The target is the TfoX N-terminal domain-containing protein from Paracoccus.

Target sequence: MARDARLEGAMRRDLGALPGLTERPMFGGLCFLLNRHMLCAIRQEGAMVRVGPARQAKVLAMTDVAPMIHQGRPSAGRVWLAGDSLSDDKTRARLAARAPETVRALPPKE

Starting nanobody sequence: EVQLVESGGGLVQAGGSLRLSCAASGFTFPILFSYWYRQAPGKQRVVVASINMLGNIKYSNSVKGRFTISRDNAKNTVYLQMNSLKPEDTAVYYCARFAARGLTLDRHWGQGTQVTVSS

Computed backbone of the complex, before any changes:
């Protein structure tokens, strides 16, 4: 099992009590969703994080960030973040603070 | 099967140089991150240097200016050039490489290579 209770707790604190925020165990980790849109998926090895298309280029300049590849192409607005970087409160808070903004701009899911 | 083969460690006098290699085979997905860690006797394993798939590089403060990470994508190999070595650099050096598989991120370790720097 690749769950990491410390990182999950830290992310939960960073995201706070948002209306529509839910958690779901998925992919051997914990997924955080807002209005059923995935914000991030946390595992011991690292995370998938939705940063949005507008911020993606800036975030990819970070050394512990890589593009999420889908069908041979970067997936718009989603990145991989290595697990060691999630232990840094400033990096985690900066990314968590921007994920809800991106998702709130999307249509609600069913 | 995924393999990481580290080489290039050994015994060297202070002020000397070594070049570590980490050759990867058996990966069916792109390698996203490559890290060199080291572990000195009785201490925790710590990051020394990293390079991501886009070529962005980071060094720990203790090795900046002395160590250089590089890669050869054709050989699926990352390197650590270690110059101006100090006794404090004595450690087992580990390569770690990360690949994504669907929505999971997998980390693979090499077996480690000993670097010993004598006075």
């Amino acid at each position: 099992m690749a769950r990491d209770a410390r990182l999950e707790g830290a992310m939960r604190r960073d995201l706070g009590a948002l209306p529509g925020l839910t958690e779901r165990p998925m992919f051997g980790g914990l997924c955080f969703l807002l209005n059923r849109h995935m914000l991030c998926a946390i595992r011991q090895e690292g995370a998938m994080v939705r940063v949005g298309p507008a911020r993606q280029a800036k975030v990819l300049a970070m050394t512990d960030v890589a593009p999420m590849i889908h069908q041979g192409r970067p997936s718009a607005g989603r990145v991989w973040l290595a697990g060691d970087s999630l232990s840094d409160d400033k990096t985690r808070a900066r990314l968590a603070a921007r994920a809800p903004e991106t998702v709130r701009a999307l249509p609600p899911k069913e | 099967e995924v393999q990481l083969v580290e080489s290039g460690g050994g015994l060297v006098q202070a002020g000397g140089s070594l070049r570590l290699s980490c050759a990867a085979s058996g990966f069916t997905f792109p390698i996203l991150f490559s890290y060199w860690y080291r572990q000195a006797p009785g201490k925790q394993r710590v990051v020394v240097a990293s390079i991501n798939m886009l070529g962005n590089i980071k060094y720990s403060n203790s090795v900046k200016g002395r160590f250089t990470i590089s890669r050869d994508n054709a050989k699926n190999t990352v390197y650590l050039q270690m110059n101006s070595l100090k006794p404090e650099d004595t450690a087992v050096y580990y390569c770690a490489r990360f690949a994504a598989r669907g929505l999971t991120l997998d980390r693979h370790w090499g077996q480690g290579t000993q670097v010993t720097v004598s006075s």

All structures and outcomes here are computed, so statements about binding describe the quality of a predicted interface and rest on no experiment.

Problem: With the starting nanobody as the template, what does N52Y+L54F+N56L in CDR2 do?

Solution: Predicted affinity is far lower, and no reliable binding mode emerges. In the template, binder Asn52 and Asn56 hydrogen-bond to the target backbone between Leu60 and Val65, while binder Leu54 rests on target Leu60 and Pro67. Losing both amides probably hurts, though the three edits cannot be judged separately.

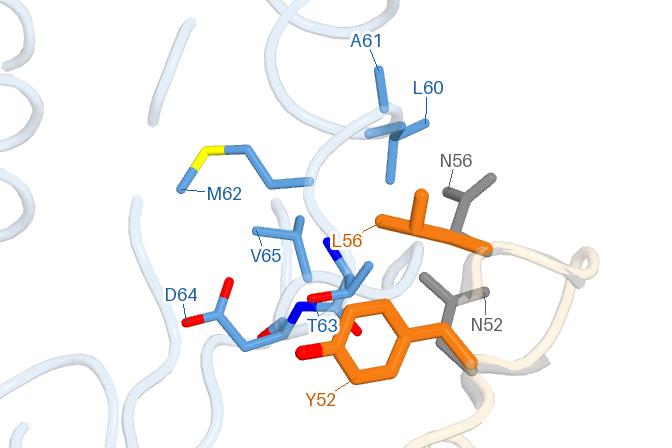
N52Y and N56L laid onto the template's pose, with old side chains gray, new ones orange and target residues Leu60 to Val65 blue. Each close-up shows one of several predicted models, with close polar atoms joined by dashes; some don't hold up in repeat predictions, and the text doesn't count them.

Problem: How does F33I, which trades a CDR1 ring for a branched side chain, compare with the template?

Solution: It scores below the template. Binder Ile33 still meets target Asp64, Val65 and Ala66, but misses Trp80 and Ala82, which the phenylalanine reaches. Neighbouring contacts shift, with both gains and losses. The smaller side chain seems to cover this patch less well.

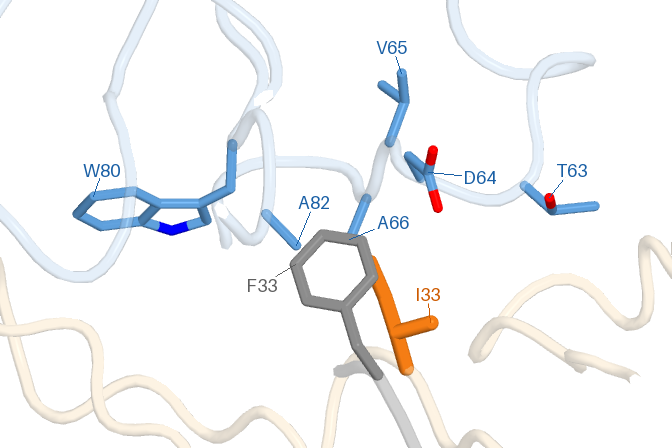
F33I beside target Asp64, Val65, Ala66, Trp80 and Ala82.

Problem: What about F33Y, which keeps the ring and adds a hydroxyl?

Solution: Predicted binding is sharply reduced, and the nanobody cannot be placed with confidence. Since binder Phe33 lies against a largely nonpolar target patch, there may be no room or hydrogen-bond partner for the hydroxyl.

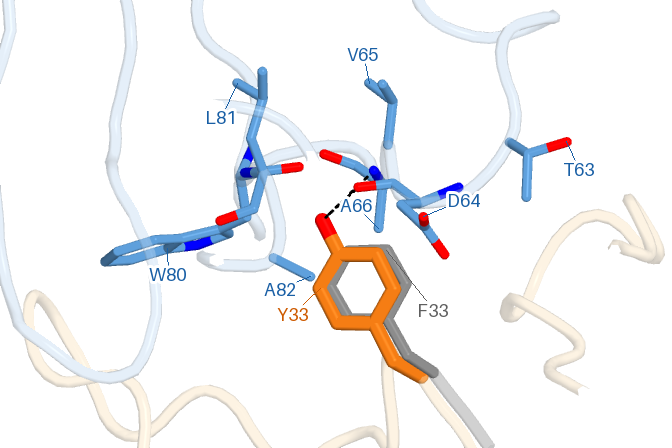
F33Y with target Thr63 to Ala66 and Trp80 to Ala82.

Problem: How does L54K+N56E+L103W fare, with two charges in CDR2 and a larger residue in CDR3?

Solution: It comes out far behind in the prediction, with no trustworthy structure. The charges replace binder residues that meet a hydrophobic patch and the target backbone, and tryptophan replaces a leucine lying on target Phe27 and Met68. Any of these could be responsible.

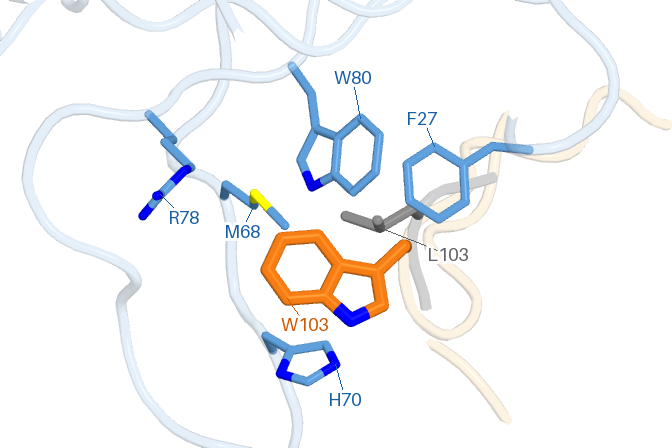
L103W near target Phe27, Met68, His70, Arg78 and Trp80.

Problem: What follows from F98L, a smaller hydrophobic residue in CDR3?

Solution: Predicted affinity is higher, and this variant becomes the template. Binder Phe98 only grazes target Glu45, whereas leucine packs against it. Binder Pro30 and Met53 now reach target Ile69, and binder Lys58 forms a salt bridge with target Asp64. Some contacts lapse, including binder Phe33 on target Trp80, but removing the ring may let the nanobody settle more favorably overall.

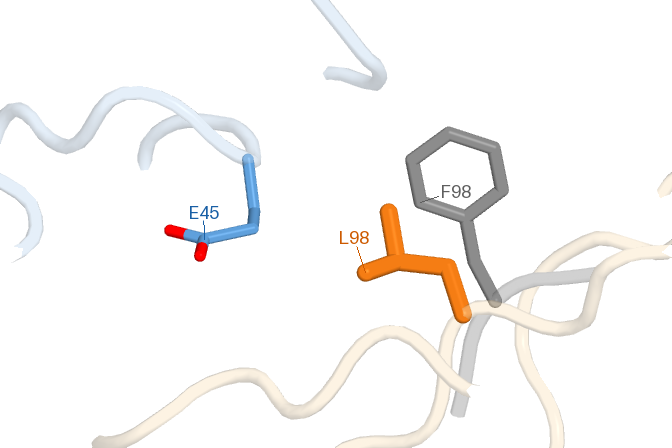
F98L next to target Glu45.

Problem: Does L105E, an acid in CDR3, help or hurt?

Solution: It underperforms badly in silico. Binder Leu105 lies against target Glu45, Gly46 and Trp80. Glutamate gains a salt bridge with target Arg43 but gives up Gly46 and Trp80, and sits beside the like-charged Glu45. The ion pair apparently cannot make up for the lost packing.

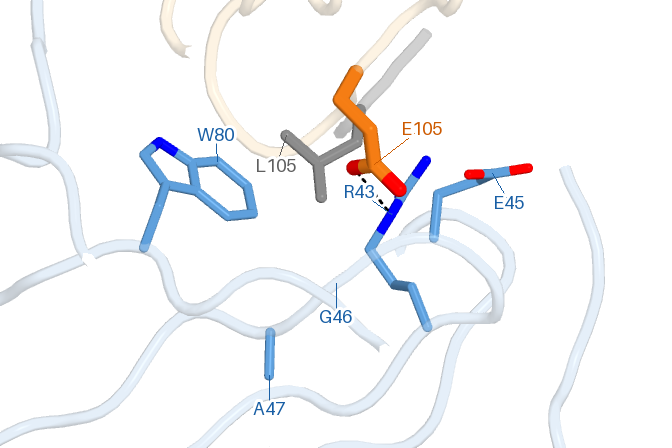
L105E among target Arg43, Glu45, Gly46 and Trp80.

Problem: What happens with methionine at the same position, L105M?

Solution: Predicted binding is essentially unchanged, and the template keeps leucine. Binder Met105 retains the packing on target Glu45, Gly46 and Trp80, suggesting that another hydrophobic side chain of sufficient reach can serve. Its backbone gains a hydrogen bond to target Arg43, while binder Lys58 loses its salt bridge.

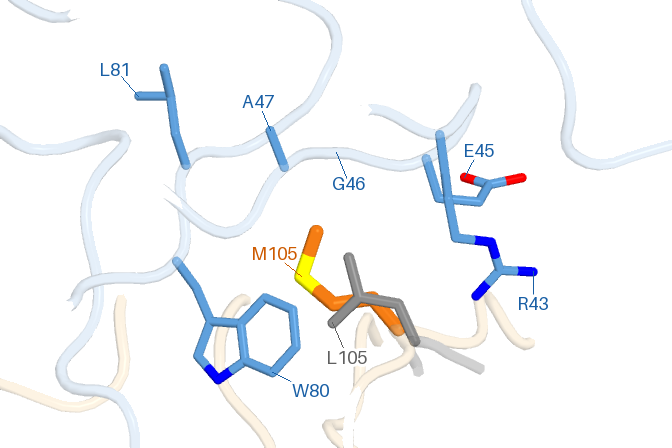
L105M with target Arg43, Glu45, Gly46 and Trp80.

Problem: How much does N56D, an amide-to-acid edit in CDR2, matter?

Solution: The variant scores far below the template and has no dependable pose. Binder Asn56 rests on target Thr63, and in the starting design it also bonds to the backbone of target Leu60 and Ala61. Aspartate has a similar shape, but its side chain cannot donate a hydrogen bond, and its charge may be unwelcome near backbone carbonyls.

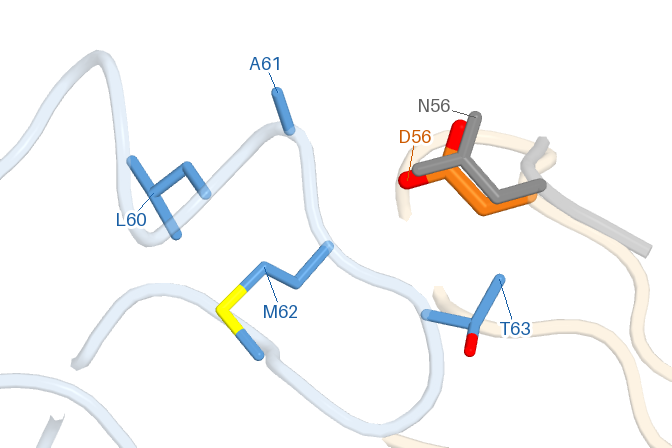
N56D beside target Leu60 to Thr63.

Problem: One position along, what is the effect of I57L?

Solution: It scores level with the template and is not kept. Either side chain at binder position 57 only brushes target Thr63, so moving the branch probably changes little at the interface.

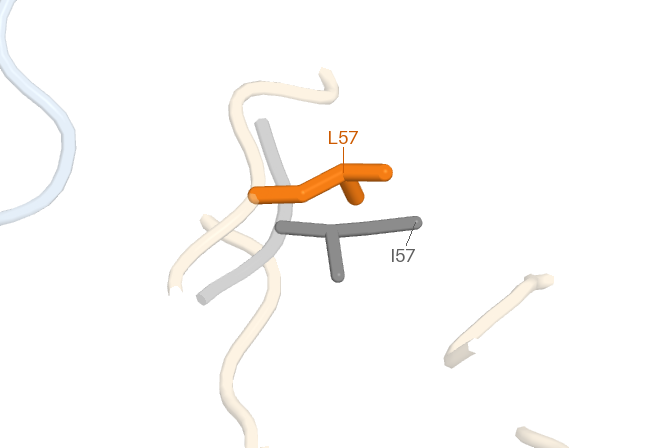
I57L, with no target residue close enough to be drawn.

Problem: Where does M53I, a shorter, branched residue in CDR2, rank?

Solution: It comes out ahead in the prediction and joins F98L in the template. Binder Ile53 keeps target Pro67 but no longer reaches Ile69, while binder Leu103 picks up target Met38. These contacts do not clearly explain the gain, although a less flexible side chain might steady the loop.

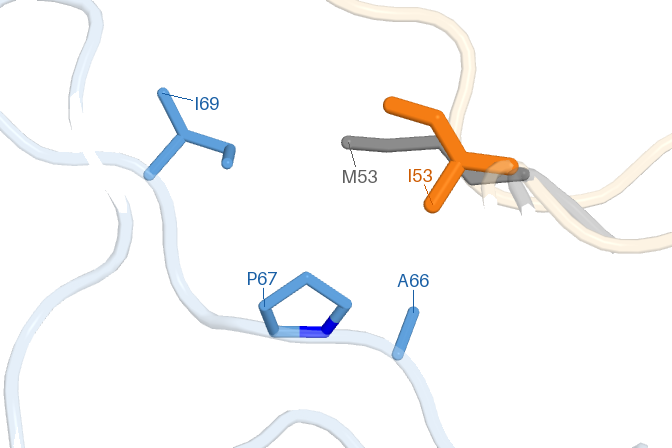
M53I near target Ala66, Pro67 and Ile69.

Problem: What does the CDR2 edit L54K do on its own?

Solution: Predicted affinity is much lower. Binder Leu54 spans target Leu60 and Pro67, whereas lysine holds only Pro67. Binder Asn56 gains a bond to the backbone of target Ala61, but binder Leu103 loses target Met38. A charged residue appears poorly suited to this hydrophobic spot.

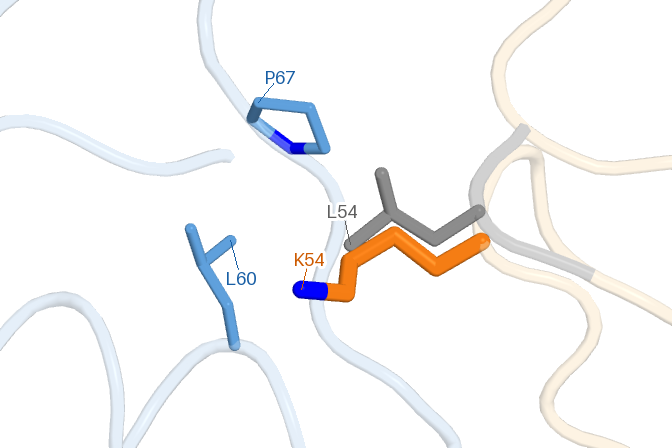
L54K with target Leu60 and Pro67.

Problem: How does L105V, still hydrophobic but one carbon smaller, perform in CDR3?

Solution: It falls far behind in the prediction. Binder Val105 touches target Glu45 and Trp80 but misses Gly46. Binder Ala100 also loses target Trp80, and binder Leu103 loses target Met38. Taken with the glutamate and methionine variants, this suggests that the position needs both length and nonpolar character.

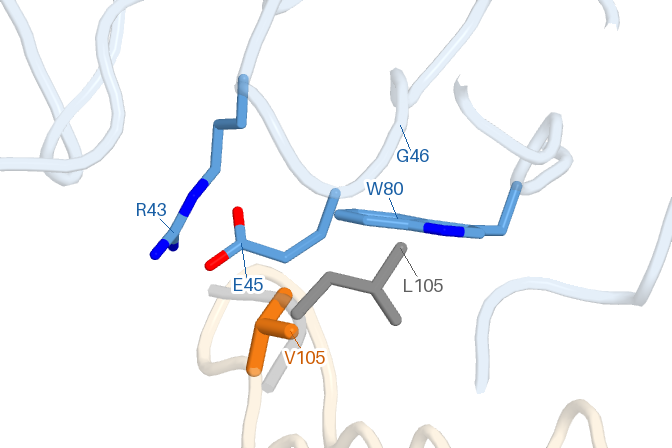
L105V beside target Arg43, Glu45, Gly46 and Trp80.

Problem: What if a CDR3 glycine acquires a side chain, as in G102L?

Solution: Predicted binding is about the same, so glycine stays. Like glycine, binder Leu102 merely skims target Met68 and Trp80, and the added bulk seems to find little to hold. Elsewhere, binder Thr104 gains target Arg43 as binder Leu98 loses target Glu45.

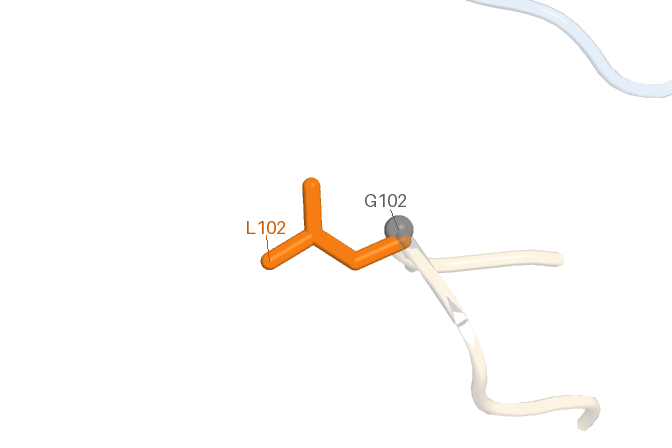
G102L, with no target residue within drawing range.

Problem: What is the result of F33Y+I53R+R107G, with an edit in each CDR?

Solution: Predicted binding is greatly reduced, and the placement of the nanobody is uncertain. The variant puts a charge where binder Ile53 meets target Pro67, and removes the salt bridge from binder Arg107 to target Glu45. F33Y alone is very damaging in the starting design, so it may suffice to explain this result.

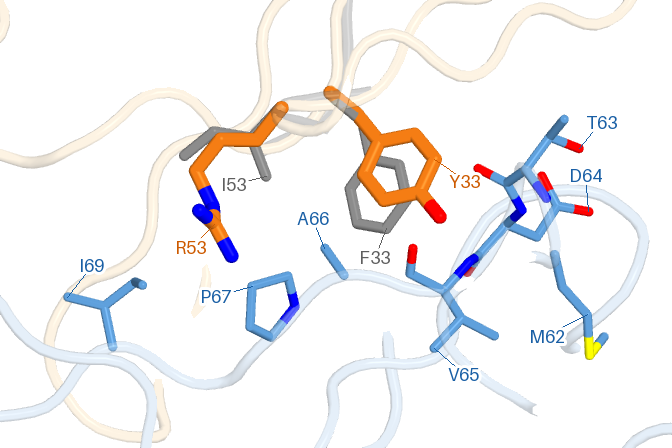
F33Y and I53R laid onto the template's pose, with target Met62 to Pro67 and Ile69.

Problem: How does the CDR3 combination L103V+T104R+R107G compare?

Solution: It scores far below the template and yields no credible complex. Binder Leu103 nestles among target Phe27, Met38, Met48 and Met68, which valine may be too short to reach. The new binder Arg104 could repel target Arg43, and Gly107 cannot pair with target Glu45. The share of each edit is unknown.

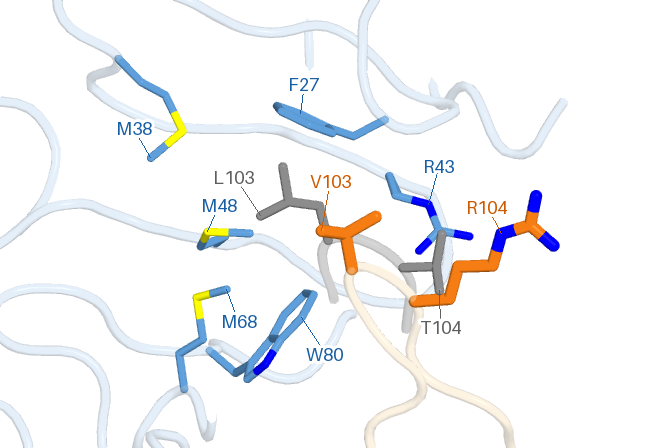
L103V and T104R with target Phe27, Met38, Arg43, Met48, Met68 and Trp80.

Problem: What comes of N56R+T104I+R107K, spanning CDR2 and CDR3?

Solution: It outperforms the template in silico, and all three edits are carried forward. Binder Arg56 keeps a hydrogen bond to the backbone of target Leu60 and extends its packing from Thr63 to Leu60 and Ala61. Binder Lys107 preserves the salt bridge with target Glu45, while binder Ile104 makes little contact. Binder Gly102 now bonds to the backbone of target Ile69 and to Trp80, and binder Leu105 reaches target Met1. Arginine, a longer hydrogen-bond donor, plausibly helps, but no edit can be credited alone.

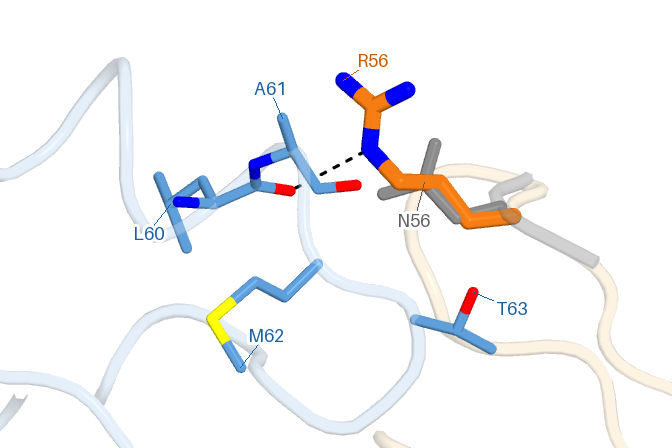
N56R alongside target Leu60 to Thr63.

Problem: How does I57Y+L98N+G102F, which brings in two rings and an amide, turn out?

Solution: Predicted affinity is far lower. Binder Tyr57 and Asn98 remain marginal to the interface, but Phe102 lacks the backbone hydrogen bonds that glycine makes to target Ile69 and Trp80. Binder Leu103 also loses its backbone bond to target Arg43. CDR3 may have changed shape, though the earlier tolerance of G102L cautions against blaming position 102 alone.

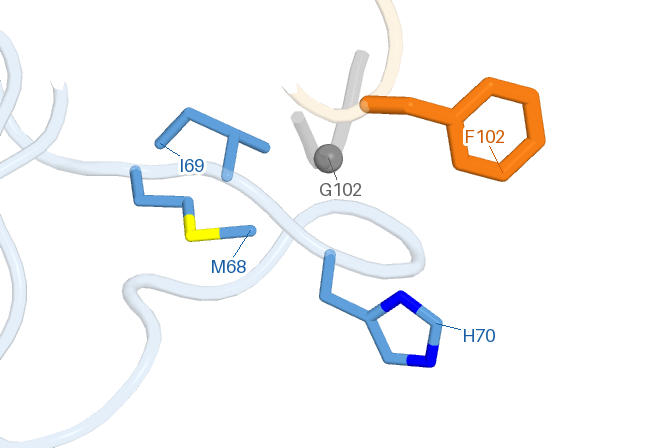
G102F near target Met68, Ile69 and His70.

Problem: What does an aromatic residue do in CDR3 with L103Y?

Solution: The variant is roughly tied with the template in the prediction, and leucine stays. Binder Tyr103 keeps target Phe27, Met38 and Met48 and the backbone bond to Arg43. It adds packing on target Met68 and a hydrogen bond to Arg78, while binder Leu105 loses target Met1. The site evidently accepts a ring, but extra contacts need not improve predicted binding.

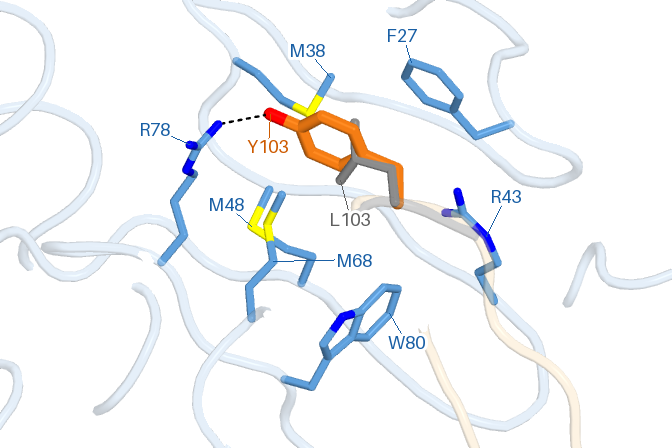
L103Y among target Phe27, Met38, Arg43, Met48, Met68 and Arg78.

The best design overall carries M53I+N56R+F98L+T104I+R107K. It scores far above the starting nanobody, and its interface is predicted with confidence.

Final sequence: EVQLVESGGGLVQAGGSLRLSCAASGFTFPILFSYWYRQAPGKQRVVVASINILGRIKYSNSVKGRFTISRDNAKNTVYLQMNSLKPEDTAVYYCARLAARGLILDKHWGQGTQVTVSS

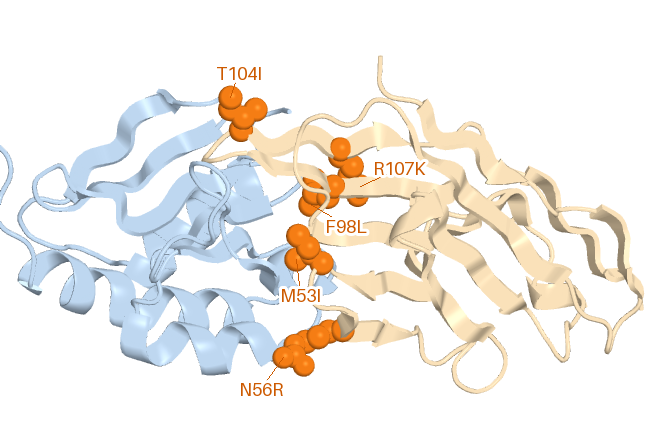
The whole final complex, with the target pale blue, the binder pale orange and the side chains that differ from the start as orange spheres.

The predictions favor a binder that combines fitted hydrophobic side chains with hydrogen bonds to the target backbone. In CDR1, they favor Phe33 over isoleucine or tyrosine against target Asp64 to Ala66 and Ala82. In CDR2, they favor Ile53 on target Pro67 and Leu54 across target Leu60 and Pro67. Beside these, binder Asn52 and a donor such as Arg56 engage the target backbone, and binder Lys58 pairs with target Asp64.

In CDR3, the predictions prefer leucine to phenylalanine at 98. They favor leucine or tyrosine at 103 for target Phe27 and the nearby methionines, and leucine or methionine at 105 for target Glu45, Gly46 and Trp80. The best model also has backbone bonds from binder Gly102 and a positive residue at 107 facing target Glu45, though neither is shown to be essential. The clearest things to avoid on the binder are tyrosine at 33, lysine at 54, aspartate at 56, and a short or acidic side chain at 105.